Reshaping a nanobody against a Lactobacillus AraC-like protein

The surface this nanobody covers combines an extended N-terminal tail, several helices bearing both greasy and acidic side chains, and a short, charged loop. It belongs to an AraC-like ligand binding domain protein from Lactobacillus.

Target sequence: MLVDYPAGKRRQGGQADDYLITAISFLEDNFTDPACTISELCQQLGLSRSYIYNLFRNKTERSPQQFLTQLRMDQAKELLASSDLTVQAIAHSVGYNDSFTFSKAFKRYQGLSPKSWRQIKNDGN

Starting nanobody: EVQLVESGGGLVQPGGSLRLSCAASGFTFKPHHYIGWVRRAPGKGEELVARIYLLQGDTSYADSVKGRFTISADISKNTAYLQMNSLRVEDTAVYYCAKLIRRQNFGHYFALHWGQGTLVTVSS

Backbone model:
Amino acid sequence: MLVDYPAGKRRQGGQADDYLITAISFLEDNFTDPACTISELCQQLGLSRSYIYNLFRNKTERSPQQFLTQLRMDQAKELLASSDLTVQAIAHSVGYNDSFTFSKAFKRYQGLSPKSWRQIKNDGN
Amino acid sequence: EVQLVESGGGLVQPGGSLRLSCAASGFTFKPHHYIGWVRRAPGKGEELVARIYLLQGDTSYADSVKGRFTISADISKNTAYLQMNSLRVEDTAVYYCAKLIRRQNFGHYFALHWGQGTLVTVSS
């Protein structure tokens, strides 16, 4: 496992690091709400899409949209593996209005449908 | 103000045990959070030794500590723990608790917040 971070308690990064911390906190606090979008993030921070894109790429190796998708899919993966919640219920709990849209996004992210992912995790346990 | 406060460090002989605690304030642990323990040994870089994804307590460990260290969390107490058993001189370091952000590369994290650290010294 590897970790990156500014040294010590005092951050020596510029305004960009402060914006990134605020942006990550916004996404982490709101990702279960389907109204949480990168457009809303940019509007809340008063920053352009291109600035936010570069900010996330430099520190997280992902676009802001990919980062938001990661938050939603990581939680969905754990719920699929560890609960009996329906795919529809899981989709709603992680910020998707529509279980079909969720299932397509999940398959693109994980390589398997939500149902197939659950089946493999249950069989491997 | 977001704070993570580590405690439980000290001097211990090789083969001994310590339990570190990390009390969070200014934010509340949530199921989607990653919490980890990072150590900094003299003359060495940072090593993420353990992390927990709070949803169902999914854990991962560095090879250097696997089988000896156990990370856990109590969301109701807003506190994370590191149980360190079979301690070795090589485990001597300042140990930091951190709120982590998972990056795209597998096993890579960004420390969003971290504490002041607690010193662990393993010496005969």

Every structure and every effect on binding here is computed, with nothing measured. Residues are numbered sequentially along each chain, without an antibody scheme. Each variant makes two swaps in the incumbent, the best nanobody so far, so neither swap can be judged alone.

The first variant combines Arg102Tyr and Phe110Asn in the binder's CDR3 loop, and predicted affinity falls sharply. In the starting design, Arg102 forms a salt bridge with target Asp74, while Phe110 rests against the target's tail and Lys59. The variant cannot be placed reliably, so its contacts are unknown, but a small, polar asparagine seems a poor substitute for that ring.

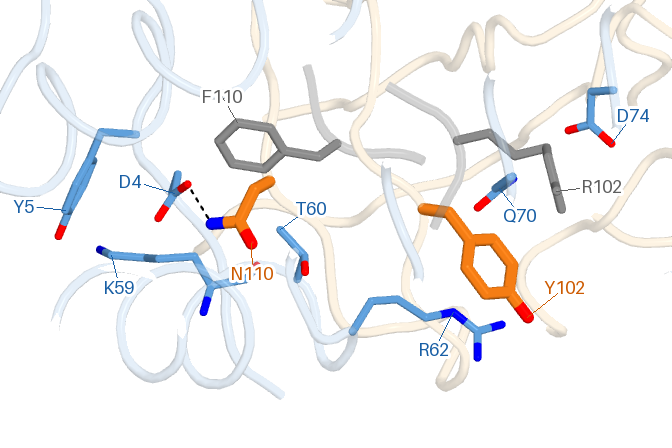
Arg102Tyr and Phe110Asn near target Asp4, Tyr5, Lys59 and Asp74, with old side chains gray, new ones orange and target residues blue. Dashes in these pictures mark polar contacts in a single prediction; the description keeps to bonds found in a majority of the models.

With Phe110Ser and Leu112Trp, the nanobody ranks far worse and again has no dependable placement. Leu112 normally meets target Ile21 and Ile24. Tryptophan may crowd that helix, while serine gives up the ring at 110.

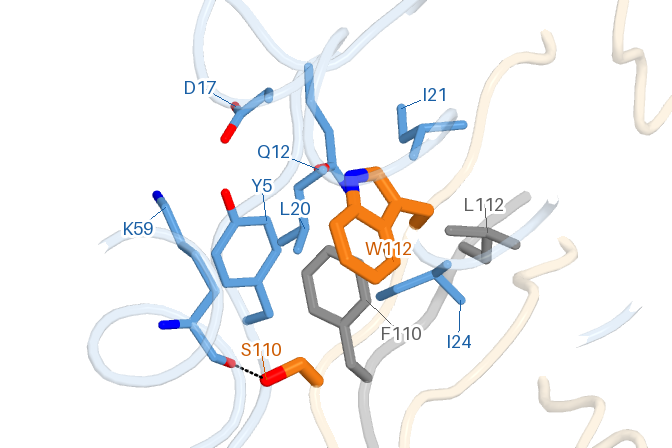
Phe110Ser and Leu112Trp beside target Leu20, Ile21, Ile24 and Lys59.

Phe106Ser with His108Glu is predicted to bind much more tightly. Phe106 has no consistent partner, whereas serine hydrogen-bonds to target Glu61 through both backbone and side chain, which may explain the gain. Glu108 only grazes target Leu2, where histidine packed, and binder His32 gains a hydrogen bond to target Glu28. This becomes the incumbent.

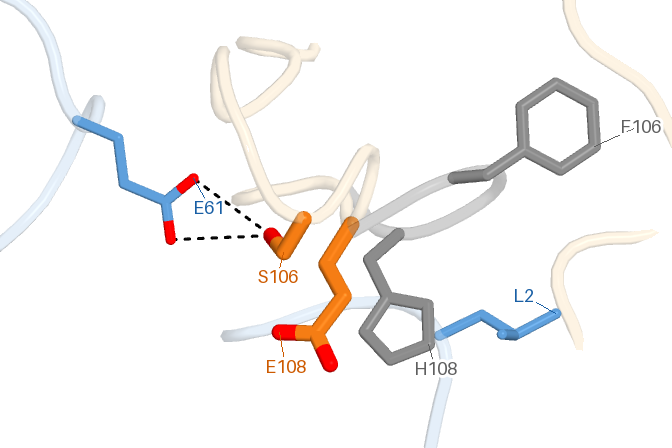
Phe106Ser and His108Glu near target Leu2 and Glu61, with the old binder laid onto the new pose.

Pairing Glu108Leu with Phe110Ile is computed to be unfavorable. Position 108 skims target Leu2 either way. Phe110, however, now lies against target Asp4, Pro6 and Leu20, and isoleucine reaches only target Lys59, suggesting that a branched chain cannot span the same space.

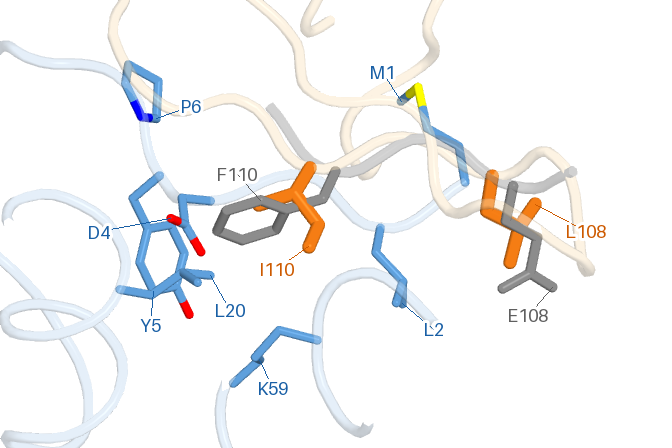
Glu108Leu and Phe110Ile with target Leu2, Asp4, Pro6, Leu20 and Lys59.

Gln56Val and Arg102Trp together lower predicted affinity. Neither residue at 56 holds a lasting contact. Tryptophan loses the backbone hydrogen bond from 102 to target Arg62, and binder Gln104 lets go of target Thr60 through Arg62, so the bulky ring may unsettle this stretch.

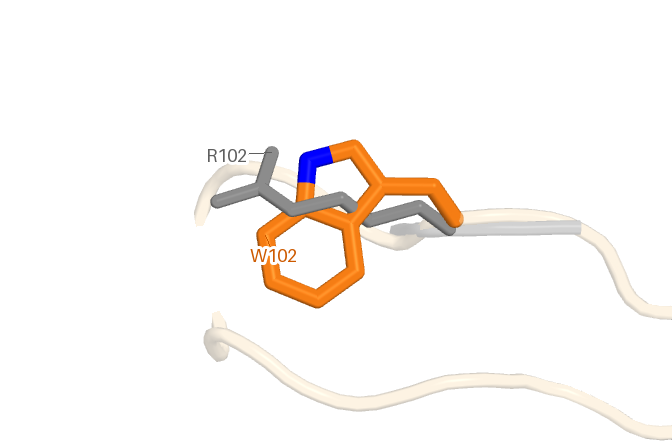
Arg102Trp, with no target residue close enough to draw.

A variant carrying Arg103Asp and Ala111Tyr is far less likely to bind, by the model. Arg103 pairs with target Asp4 and hydrogen-bonds to the backbone of target Lys59, while Ala111 bonds to Asp4 backbone to backbone. No trustworthy complex emerges, though aspartate could repel Asp4 and tyrosine could crowd the tail.

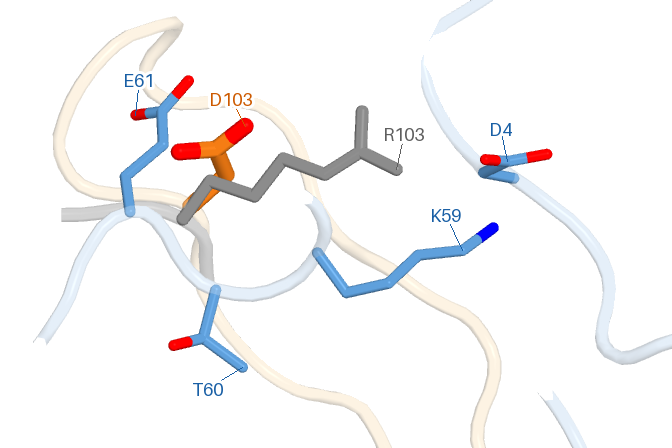
Arg103Asp near target Asp4, Lys59, Thr60 and Glu61, with the variant laid onto the earlier design's pose.

In CDR2, Leu55Tyr plus Gln56Tyr ranks worse. Tyr55 keeps leucine's packing against target Lys77 and Glu78 and adds a hydrogen bond to the Lys77 backbone, while Tyr56 bonds to target Lys121. Meanwhile, binder Pro31 and His32 lose contact with target Asp74 and Glu28, respectively. The new bonds may come at CDR1's expense.

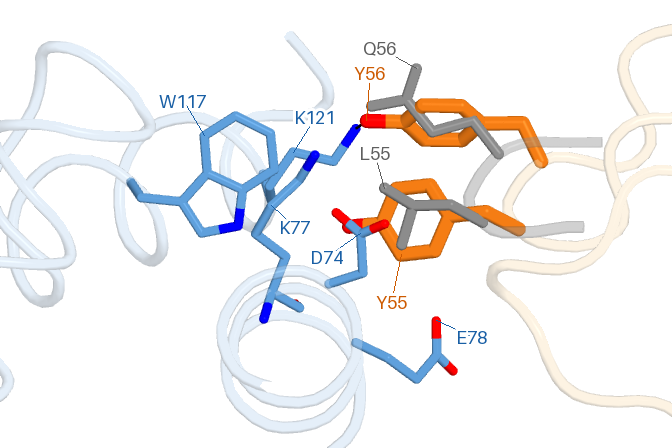
Leu55Tyr and Gln56Tyr beside target Lys77, Glu78 and Lys121.

Next come Ser106Thr and Leu112Phe, and predicted affinity drops steeply. Threonine keeps the backbone hydrogen bond to target Glu61 but loses the side-chain one. Phenylalanine meets the same target isoleucines as leucine, adding bulk without new partners. Either change could contribute, though the contacts hardly explain so large a fall.

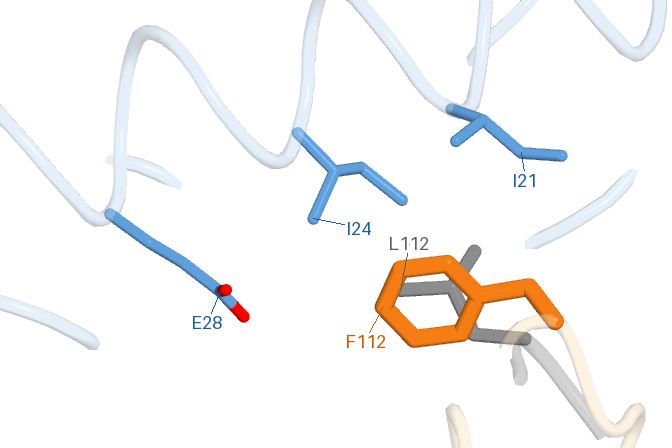
Leu112Phe with target Ile21, Ile24 and Glu28.

His32Gln with Ile101Val is computed to be favorable, and both swaps carry forward. Glutamine trades histidine's hydrogen bond to target Glu28 for one to Gln75, and sits against target Phe31 and Leu71. Valine retains target Phe67 but not isoleucine's contacts with Ile24 and Thr60. A flexible amide may suit the mixed polar and greasy patch, but the contacts offer no clear cause.

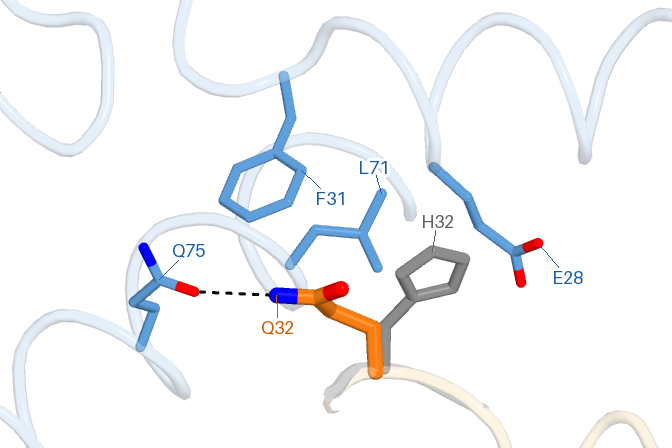
His32Gln among target Glu28, Phe31, Leu71 and Gln75, with the old binder laid onto the new pose.

Introducing Gln104Phe and Asn105Gly makes the design rank far worse, with no convincing docked arrangement. In the incumbent, Gln104 pairs backbones with target Thr60, and the Asn105 backbone bonds to target Glu61. A greasy ring followed by a floppy glycine may disrupt the shape those bonds need.

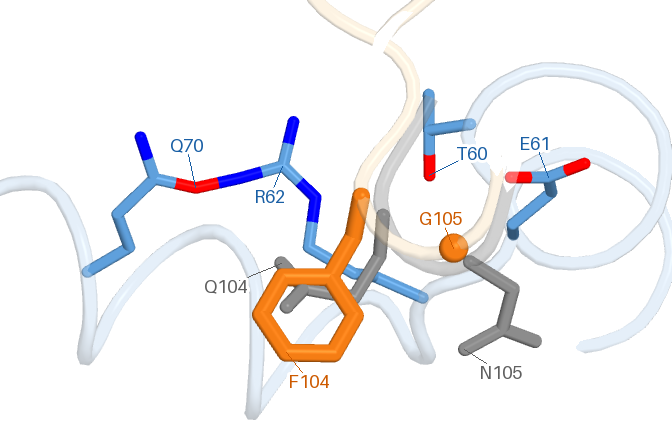
Gln104Phe and Asn105Gly beside target Thr60, Glu61 and Arg62.

With Gln56Asn and Leu112Ala, predicted affinity rises, giving a new incumbent. Position 56 stays peripheral, just brushing target Glu78. Alanine still touches target Ile21 but no longer reaches Ile24. Alongside the tryptophan and phenylalanine variants, this suggests that space at 112 is limited.

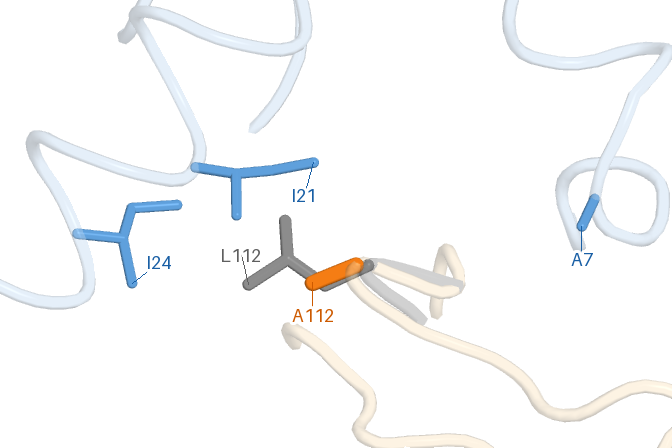
Leu112Ala near target Ala7, Ile21 and Ile24.

The Tyr53Arg and Glu108Tyr variant is predicted to bind much more weakly. Arginine replaces a hydrogen bond to target Asp74 with one to Gln75 and a salt bridge to Glu78. Tyr108 touches target Leu2 but loses glutamate's bond to the backbone of target Met1. The nanobody shifts and its Gln104 parts from target Thr60, which may outweigh the new charge pair.

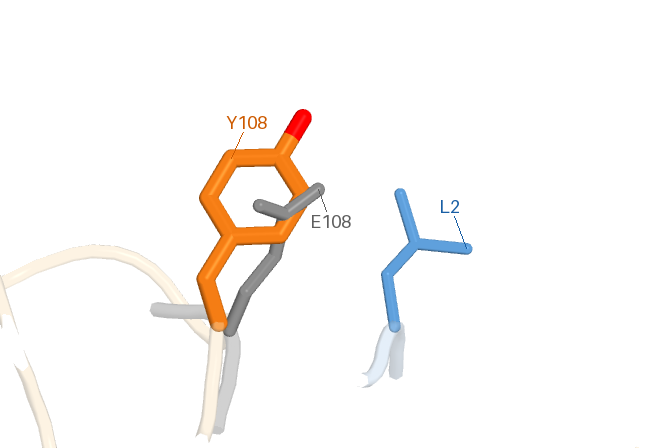
Glu108Tyr beside target Leu2, with the old binder laid onto the new pose.

Combining Gln104Phe with Phe110Tyr is computed to be strongly unfavorable, and the binding geometry is left uncertain. In the incumbent, Phe110 nestles against target Leu20, Lys59 and Thr60, where an added hydroxyl may fit poorly. Yet Gln104Phe also appears in an earlier variant that could not be placed, so tyrosine may not be responsible.

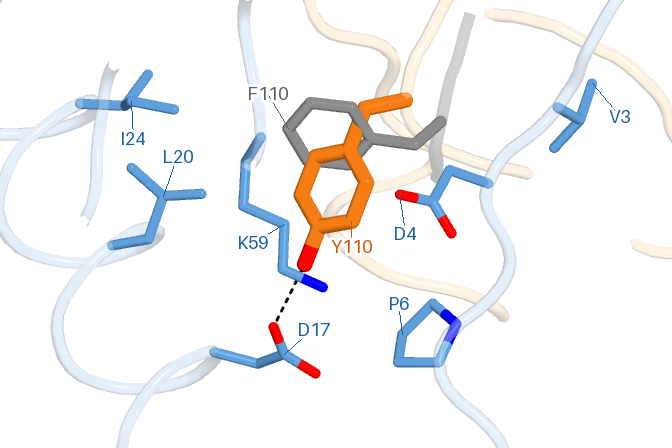
Phe110Tyr among target Asp4, Pro6, Leu20 and Lys59.

Arg102Asp and Asn105Lys leave predicted affinity about level, and the incumbent stays. Both positions keep their backbone hydrogen bonds, and Asp102 adds a salt bridge to target Arg62. That gain may be offset as binder Gln104 loses its bond to target Thr60 and binder Glu108 approaches the like-charged target Glu61.

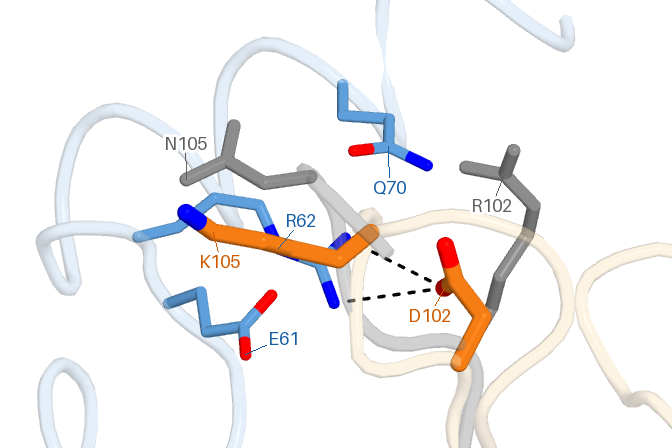
Arg102Asp and Asn105Lys with target Glu61, Arg62 and Gln70.

Arg102His plus Arg103Gly ranks far worse. Histidine preserves the backbone bond to target Arg62, but glycine gives up arginine's packing against target Leu2 and Lys59 and its bond to the Lys59 backbone. CDR1 also loses contacts with target Glu28. Arg103 plausibly anchors the binder between the target's tail and loop.

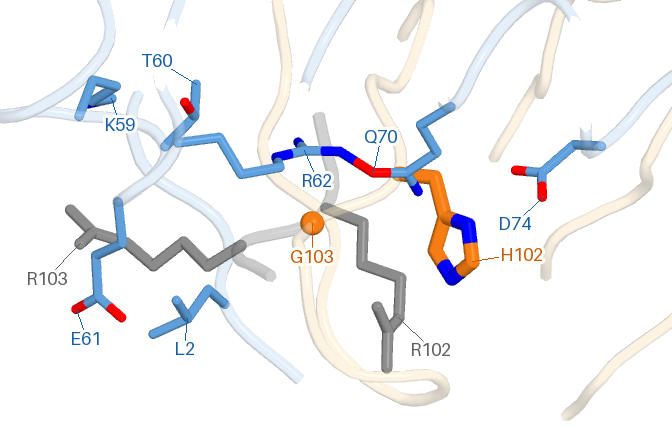
Arg102His and Arg103Gly near target Leu2, Lys59, Arg62 and Gln70.

The best design overall carries His32Gln, Gln56Asn, Ile101Val, Phe106Ser, His108Glu and Leu112Ala. It ranks far better than the start, and its interface is predicted with confidence.

Final nanobody: EVQLVESGGGLVQPGGSLRLSCAASGFTFKPQHYIGWVRRAPGKGEELVARIYLLNGDTSYADSVKGRFTISADISKNTAYLQMNSLRVEDTAVYYCAKLVRRQNSGEYFAAHWGQGTLVTVSS

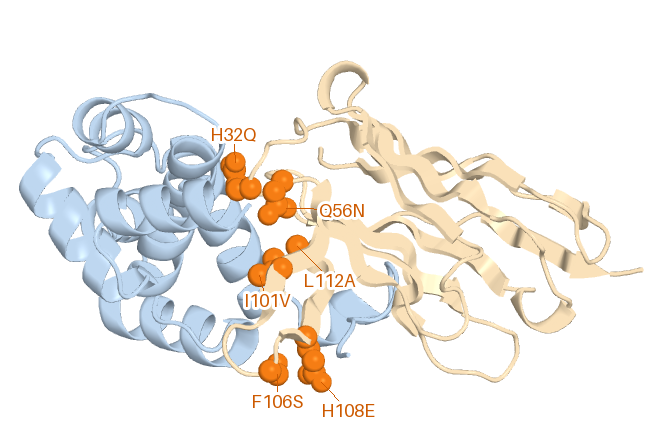
The whole final complex, with the target pale blue, the binder pale orange and side chains that differ from the start as orange spheres.

Against this target, the predictions favor a CDR3 whose residues 102 to 106 hydrogen-bond along target Lys59 to Arg62, largely through backbone atoms. They favor arginine at 103, glutamine at 104 and a small, polar serine at 106. Further along the binder, Glu108 meets the target's tail, Phe110 supplies aromatic packing, and compact Val101 and Ala112 cover hydrophobic helix surfaces. Polar binder residues Gln32, His33 and Lys99 surround target Glu28, while binder Tyr53 bonds to target Asp74.

With the caution that every swap has a partner, the predictions argue against aromatic rings at binder positions 102, 104 and 112, and against replacing Arg103 or Phe110. They also show no reward for a new salt bridge when the backbone pairing with the target's loop comes loose.